The target is a CdiI immunity protein domain-containing protein from Gammaproteobacteria.

Target sequence: MKNDEKVVSAIFEELFFDNLPRYKNLLSGNLSVGSDAYSKASCVISNLGNEERDAIFSFLKLVIADTASVIFGTVDGSHFPNGIIEDFKLMYGTDEIQGCLQDYFIAQAEAAGTYK

Starting nanobody, numbered sequentially along the chain: QVQLQESGGGLVQPGGSLRLSCAASGFTFSSYSMYWVRQAPEKGLEWVSTIIPKSNTSYYKDSVKGRFTVSRDNAKNTLYLQMNSLKPEDAAQYYCAKLKNKMSSSGLLNGEGIYRGQGTQVTVSS

Here is the predicted structure of the unmutated complex.
């Protein structure tokens, strides 16, 4: 596996196979009495049925994927947020890996059914 | 003006093979990921395969892995899909596609974020 694909795959796994399940468990299993965003979301989500929670977490997958895609596209030089006009170089050790990061990410997300 | 033109579809029996082609123009073909998507009657667009620029690394929907092979010829600006061991569930209109901008992750789902051609029909009858 080439280093650009390897780095993207590692990030993809952390976002969708580590972090998202952790949030799902934390928000669905506990009632919290606080005023912060986590406590408020936990209270709301813990009172929902399974179908409602699945719908919310499916939408969260889309938000996470789109957020990652903006970052990868910016580093690749395929997306230019306002005020960003210079090219980036991204080094993994001595290997320059920018250019196709977003392409790898989108392909892996399609293969995993993330956009469904 | 981006233009994509699919060909090579047809009627085959289960277990048969087809090779789809896509002629591309109006952009630097070798610099972009290319996609195969398909649409069965009364269904949305479904992602089938992606080929990454530079490396030619290929990704496939699970149901077509080992049966379909995507490839590209950058000198001819042509994308291919070799489809072997065809099944009735593969019957669809097949499109080659290019993202309108590299940031559109939802464009393949609803068709608004992609350029695609007229498509080519694949029919598998038992």
């Amino acid at each position: 596996m080439k280093n650009d694909e390897k780095v993207v795959s590692a990030i993809f796994e952390e976002l969708f196979f580590d972090n998202l399940p952790r949030y799902k468990n934390l928000l669905s299993g506990n009632l919290s009495v606080g005023s912060d965003a986590y406590s408020k979301a936990s209270c709301v989500i813990s009172n929902l049925g399974n179908e409602e929670r699945d719908a919310i977490f499916s939408f969260l997958k889309l938000v996470i994927a789109d957020t990652a895609s903006v970052i990868f596209g910016t580093v690749d030089g395929s997306h230019f947020p306002n005020g960003i006009i210079e090219d980036f170089k991204l080094m993994y050790g001595t290997d320059e890996i920018q250019g196709c990061l977003q392409d790898y990410f989108i392909a892996q997300a399609e293969a995993a059914g993330t956009y469904k | 003006q981006v233009q994509l033109q699919e060909s090579g579809g047809g009627l085959v029996q289960p277990g048969g093979s087809l090779r789809l082609s896509c002629a591309a123009s109006g952009f630097t073909f070798s610099s972009y990921s290319m996609y195969w998507v398909r649409q069965a009657p009364e269904k949305g667009l479904e992602w089938v395969s992606t080929i990454i620029p530079k490396s030619n690394t290929s990704y496939y929907k699970d149901s077509v892995k080992g049966r379909f092979t995507v490839s590209r010829d950058n000198a001819k600006n042509t994308l291919y899909l070799q489809m072997n061991s065809l099944k009735p569930e593969d019957a669809a209109q097949y499109y080659c596609a290019k993202l309108k901008n590299k940031m559109s992750s939802s464009g393949l789902l609803n068709g608004e974020g992609i350029y695609r051609g007229q498509g080519t029909q694949v029919t598998v009858s038992s």

Every structure and verdict on binding here came from computation rather than experiment.

## Round 1: T57R and K102T

The binder's T57, in CDR2, rested against target Y104, while K102, in CDR3, made a backbone hydrogen bond to target Q102. With T57R and K102T together, the modelled interface deteriorated, so the starting design remained the current lead. The variant could not be placed reliably, and neither replacement could be blamed individually.

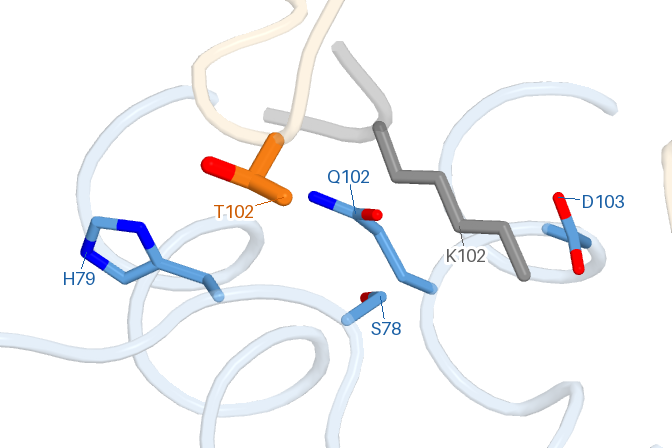
K102T laid onto the earlier pose near target S78, H79, Q102 and D103, with the old side chain gray, the new one orange and target residues blue. These views use one predicted model apiece and draw its polar contacts as dashes; the discussion ignores those that don't recur across predictions.

## Round 2: S33N

S33N replaced a CDR1 serine that hydrogen-bonded to target D103. The variant underperformed the current lead badly in silico and had no dependable pose. Asparagine can also donate hydrogen bonds, so its extra size or different geometry was probably the difficulty.

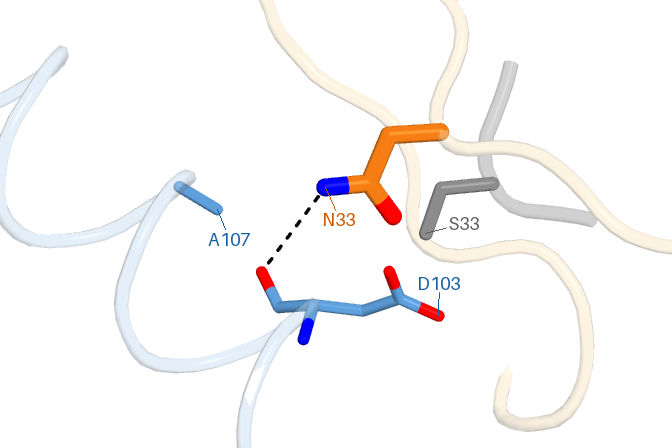
S33N beside target D103 and A107.

## Round 3: Y35F and Y59R

Y35F altered a CDR1 residue that only grazed target I106. Y59R replaced a CDR2 tyrosine that hydrogen-bonded to target E5 and Q108 and lay against Y104, A107 and Q108. The modelled interface deteriorated sharply, leaving the new contacts uncertain. The well-connected Y59 seemed the likelier loss, though this pair could not establish that.

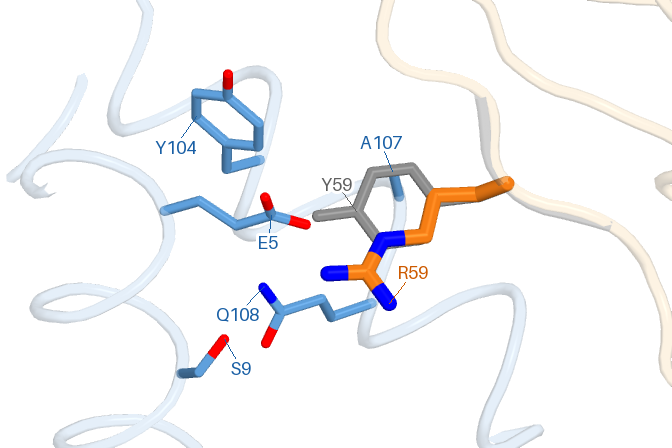
Y59R laid onto the earlier pose, with target E5, S9, Y104, A107 and Q108.

## Round 4: S33D

S33D put a carboxylate in place of the hydroxyl that bonded to target D103. This design underperformed in silico. No trustworthy pose emerged, but aspartate would be expected to forfeit the hydrogen bond and bring two negative charges together.

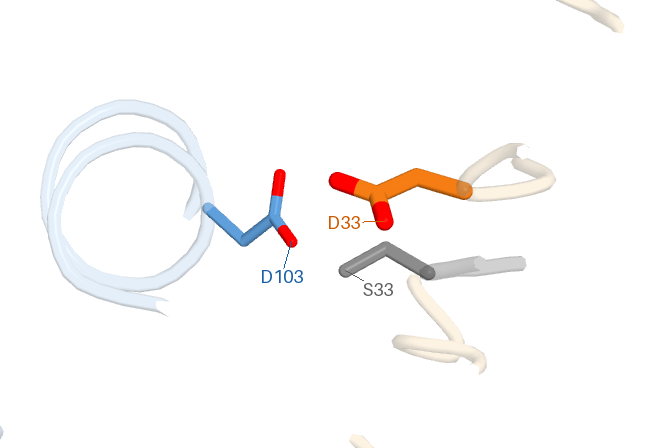
S33D beside target D103.

## Round 5: S33K and L108Q

S33K offered target D103 a lysine instead of serine, while L108Q changed a CDR3 residue in glancing contact with target E110. The modelled interface deteriorated greatly, with no settled placement. Lysine may have been too long to exploit its complementary charge, although L108Q could also have contributed.

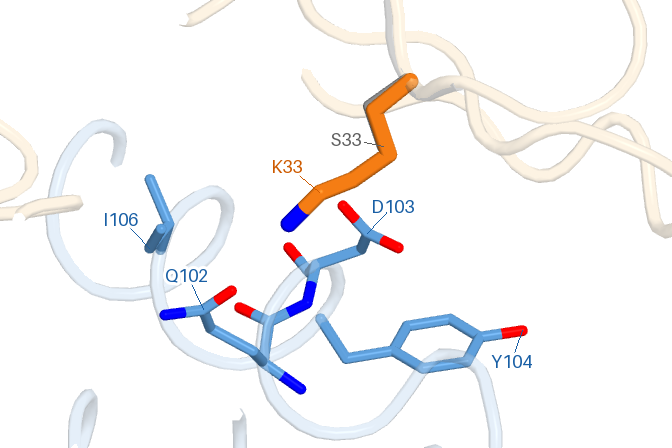
S33K laid onto the earlier pose, with target Q102, D103, Y104 and I106.

## Round 6: S33H and Y59I

S33H and Y59I replaced, respectively, the hydrogen-bond partner of target D103 and that of target E5 and Q108. In silico, the pair underperformed the current lead. Its contacts were unresolved; histidine's bulk and isoleucine's lack of a ring and hydroxyl were both plausible costs.

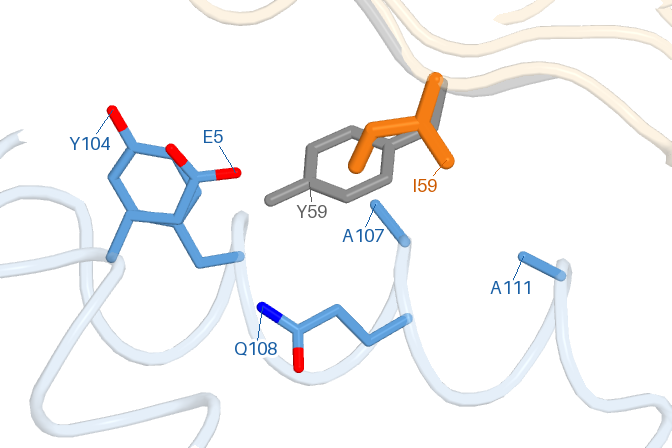
Y59I laid onto the earlier pose, with target E5, Y104, A107, Q108 and A111.

## Round 7: L99F

L99F enlarged a CDR3 leucine that brushed target I106. The modelled interface deteriorated. The phenylalanine did settle against I106, so the contacts did not explain the loss; perhaps the ring disturbed its own loop.

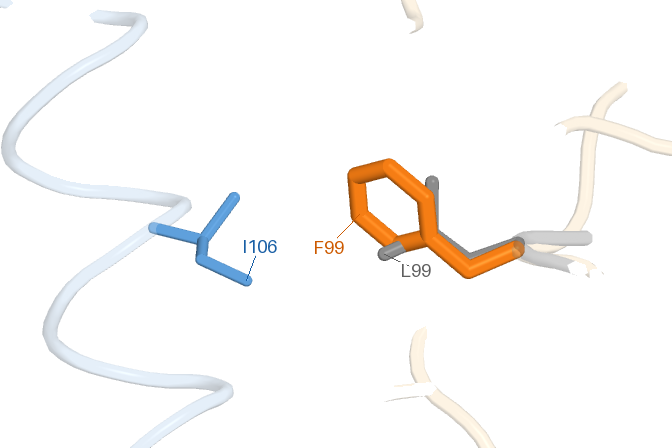
L99F beside target I106.

## Round 8: S105I

In CDR3, S105I replaced a serine that hydrogen-bonded to target D66 and leaned on Y115. The variant ran about level in silico and was not kept. Isoleucine lay against D66 without the hydrogen bond or the Y115 contact, suggesting that the serine hydroxyl was dispensable.

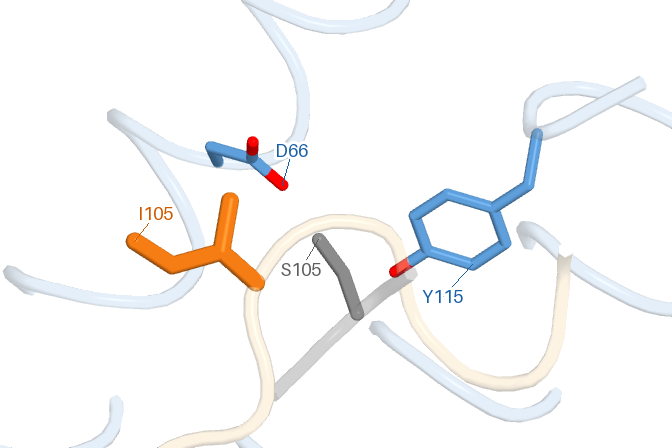
S105I with target D66 and Y115.

## Round 9: K54T and M103L

K54T changed a CDR2 lysine that skimmed target C100, and M103L a CDR3 methionine nestled among target V70, G73, H79 and Q102. Together they underperformed in silico, without a reliable pose. Branched leucine may have fitted that patch less well than flexible methionine, but it was never tested alone.

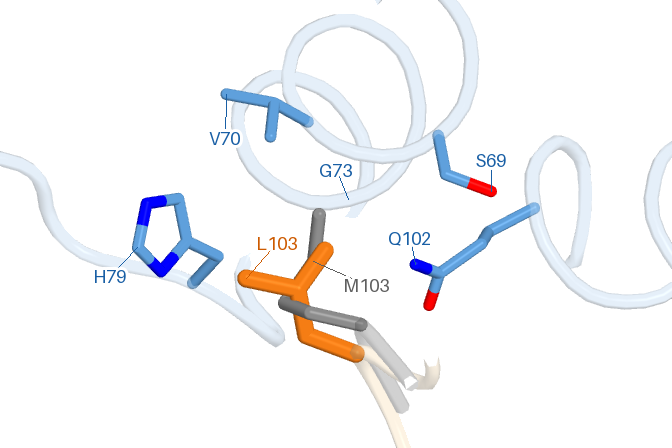
M103L with target S69, V70, G73, H79 and Q102.

## Round 10: S55N and Y59F

S55N replaced a CDR2 serine that touched target K2 and hydrogen-bonded to Y104, while Y59F removed the hydroxyl directed at target E5 and Q108. A steep deterioration of the modelled interface followed, and the pose was uncertain. The ring alone may have been insufficient at position 59, though S55N could share the responsibility.

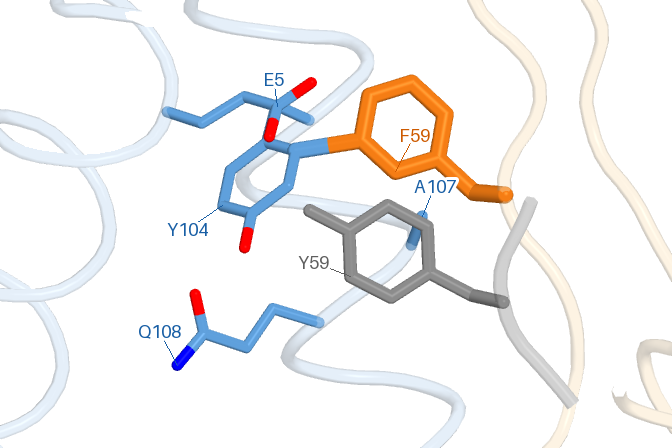
Y59F with target E5, Y104, A107 and Q108.

## Round 11: T57L and S105W

T57L and S105W put larger hydrophobic groups where threonine met target Y104 and serine met target D66 and Y115. The design underperformed by a wide margin in silico and could not be positioned with confidence. Crowding at either site was a possible cause.

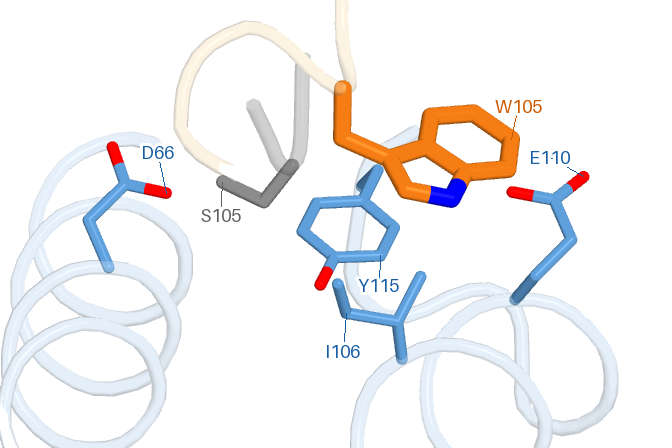
S105W with target D66, I106, E110 and Y115.

## Round 12: Y59L

Y59L changed only the tyrosine that spanned target E5, Y104, A107 and Q108. The modelled interface deteriorated severely, and no credible pose remained. Leucine offers neither a hydroxyl nor a flat ring, and this isolated replacement argued that the tyrosine was an anchor.

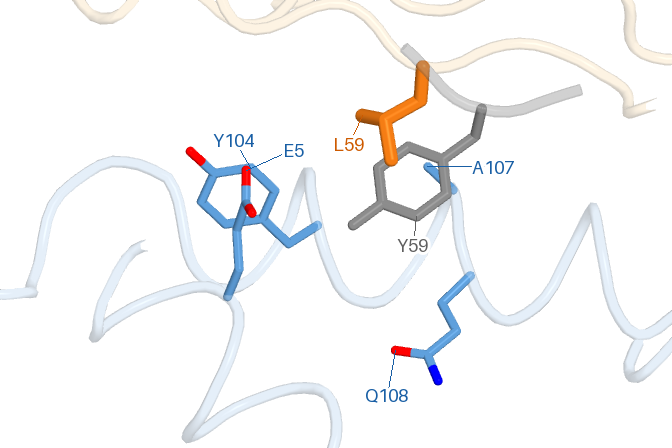
Y59L with target E5, Y104, A107 and Q108.

## Round 13: S55D and T57L

S55D and T57L altered two CDR2 neighbours of target Y104, the serine also touching target K2. The variant underperformed in silico, leaving the starting design as the current lead. With the pose in doubt, there was no evidence that aspartate paired with K2; small hydroxyl side chains may simply suit Y104 better.

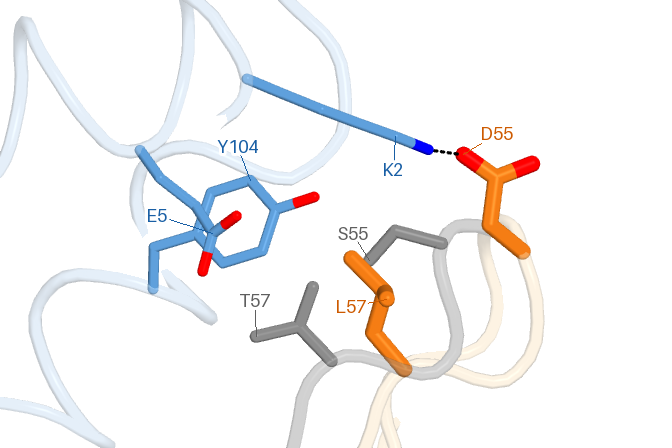
T57L and S55D with target K2, E5 and Y104.

## Round 14: L109H

L109H replaced a CDR3 leucine that had no persistent contact with the target. The modelled interface improved greatly, and this variant became the current lead. Histidine lay against target E110 and hydrogen-bonded to it, something a leucine side chain cannot do. Binder K102 also gained a backbone hydrogen bond to target S69 and contact with I106, suggesting that the whole loop was better seated.

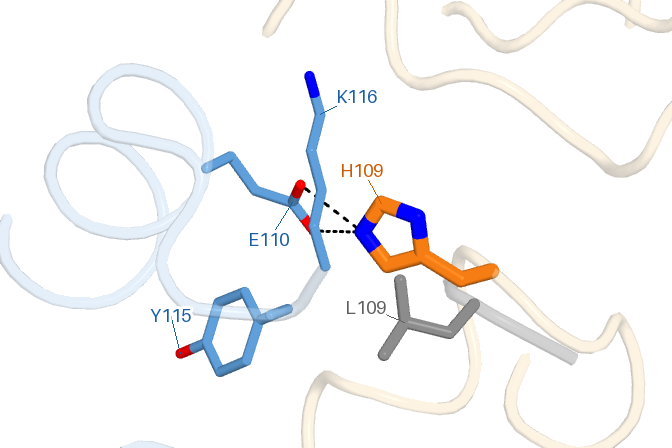
L109H with target E110, Y115 and K116.

## Round 15: S58A and S104F

With H109 retained, S58A changed a CDR2 serine lacking any steady target contact, and S104F a CDR3 serine that scarcely reached target D66. The pair outperformed the current lead in silico, and both were carried forward. A58 still had no lasting partner and F104 only grazed D66, so direct contacts did not explain the gain. Either replacement might have influenced loop shape.

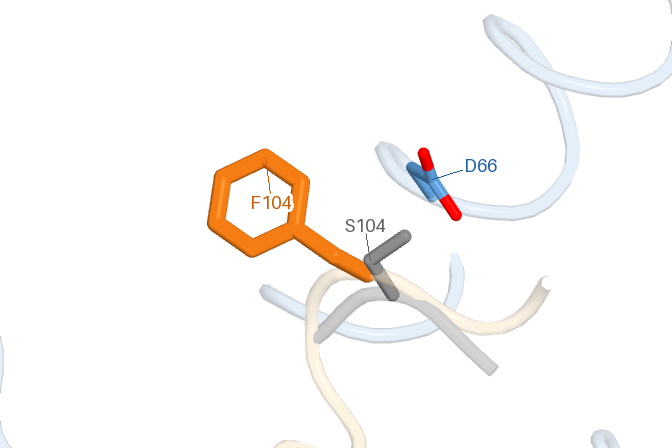
S104F beside target D66.

## Round 16: S106G

S106G removed a CDR3 side chain at the fringe of target Y115. The modelled interface was essentially unchanged, and the current lead stood. Glycine made only faint contact with target D66 and Y115, consistent with a peripheral position.

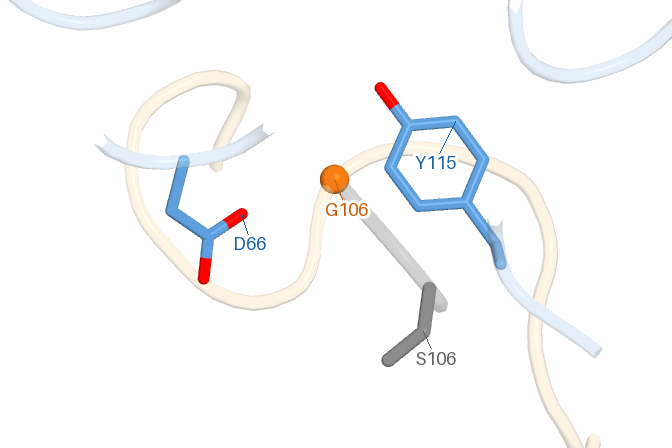
S106G with target D66 and Y115, the old binder laid onto the new pose.

## The best design and what the predictions favor

The best design came from round 15 and carried S58A, S104F and L109H. It far outperformed the start in silico, and its interface was predicted with moderate confidence.

Final sequence: QVQLQESGGGLVQPGGSLRLSCAASGFTFSSYSMYWVRQAPEKGLEWVSTIIPKSNTAYYKDSVKGRFTVSRDNAKNTLYLQMNSLKPEDAAQYYCAKLKNKMFSSGLHNGEGIYRGQGTQVTVSS

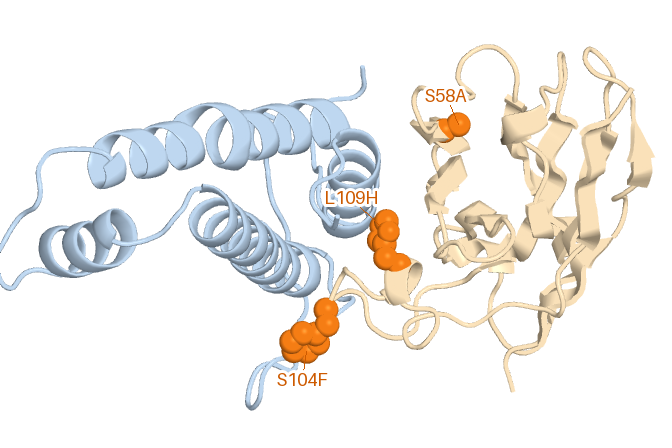
The whole final complex, with the target pale blue, the binder pale orange and side chains that differ from the start as orange spheres.

The predictions favor a binder that covers the target helix from Q102 to A111 and offers well-placed hydrogen-bond donors to the target's acidic residues. The clearest preferences are a small serine at binder position 33 for target D103, tyrosine at 59 for target E5 and Q108, and histidine rather than leucine at 109 for target E110.

Binder W47, T50 and I52 supplied packing along that helix, though they were never varied. Paired replacements gave weaker support for keeping the S55 and T57 hydroxyls beside target Y104, M103 against target V70 and H79, and K102, which formed a salt bridge with target D103 in the final model. Binder A58 and F104 are favored as a pair, while positions 105 and 106 tolerated isoleucine and glycine, respectively.

The predictions argue against larger or charged residues at binder position 33, giving up the tyrosine at 59, and assuming that added bulk, such as phenylalanine at 99, will help merely because it reaches the target.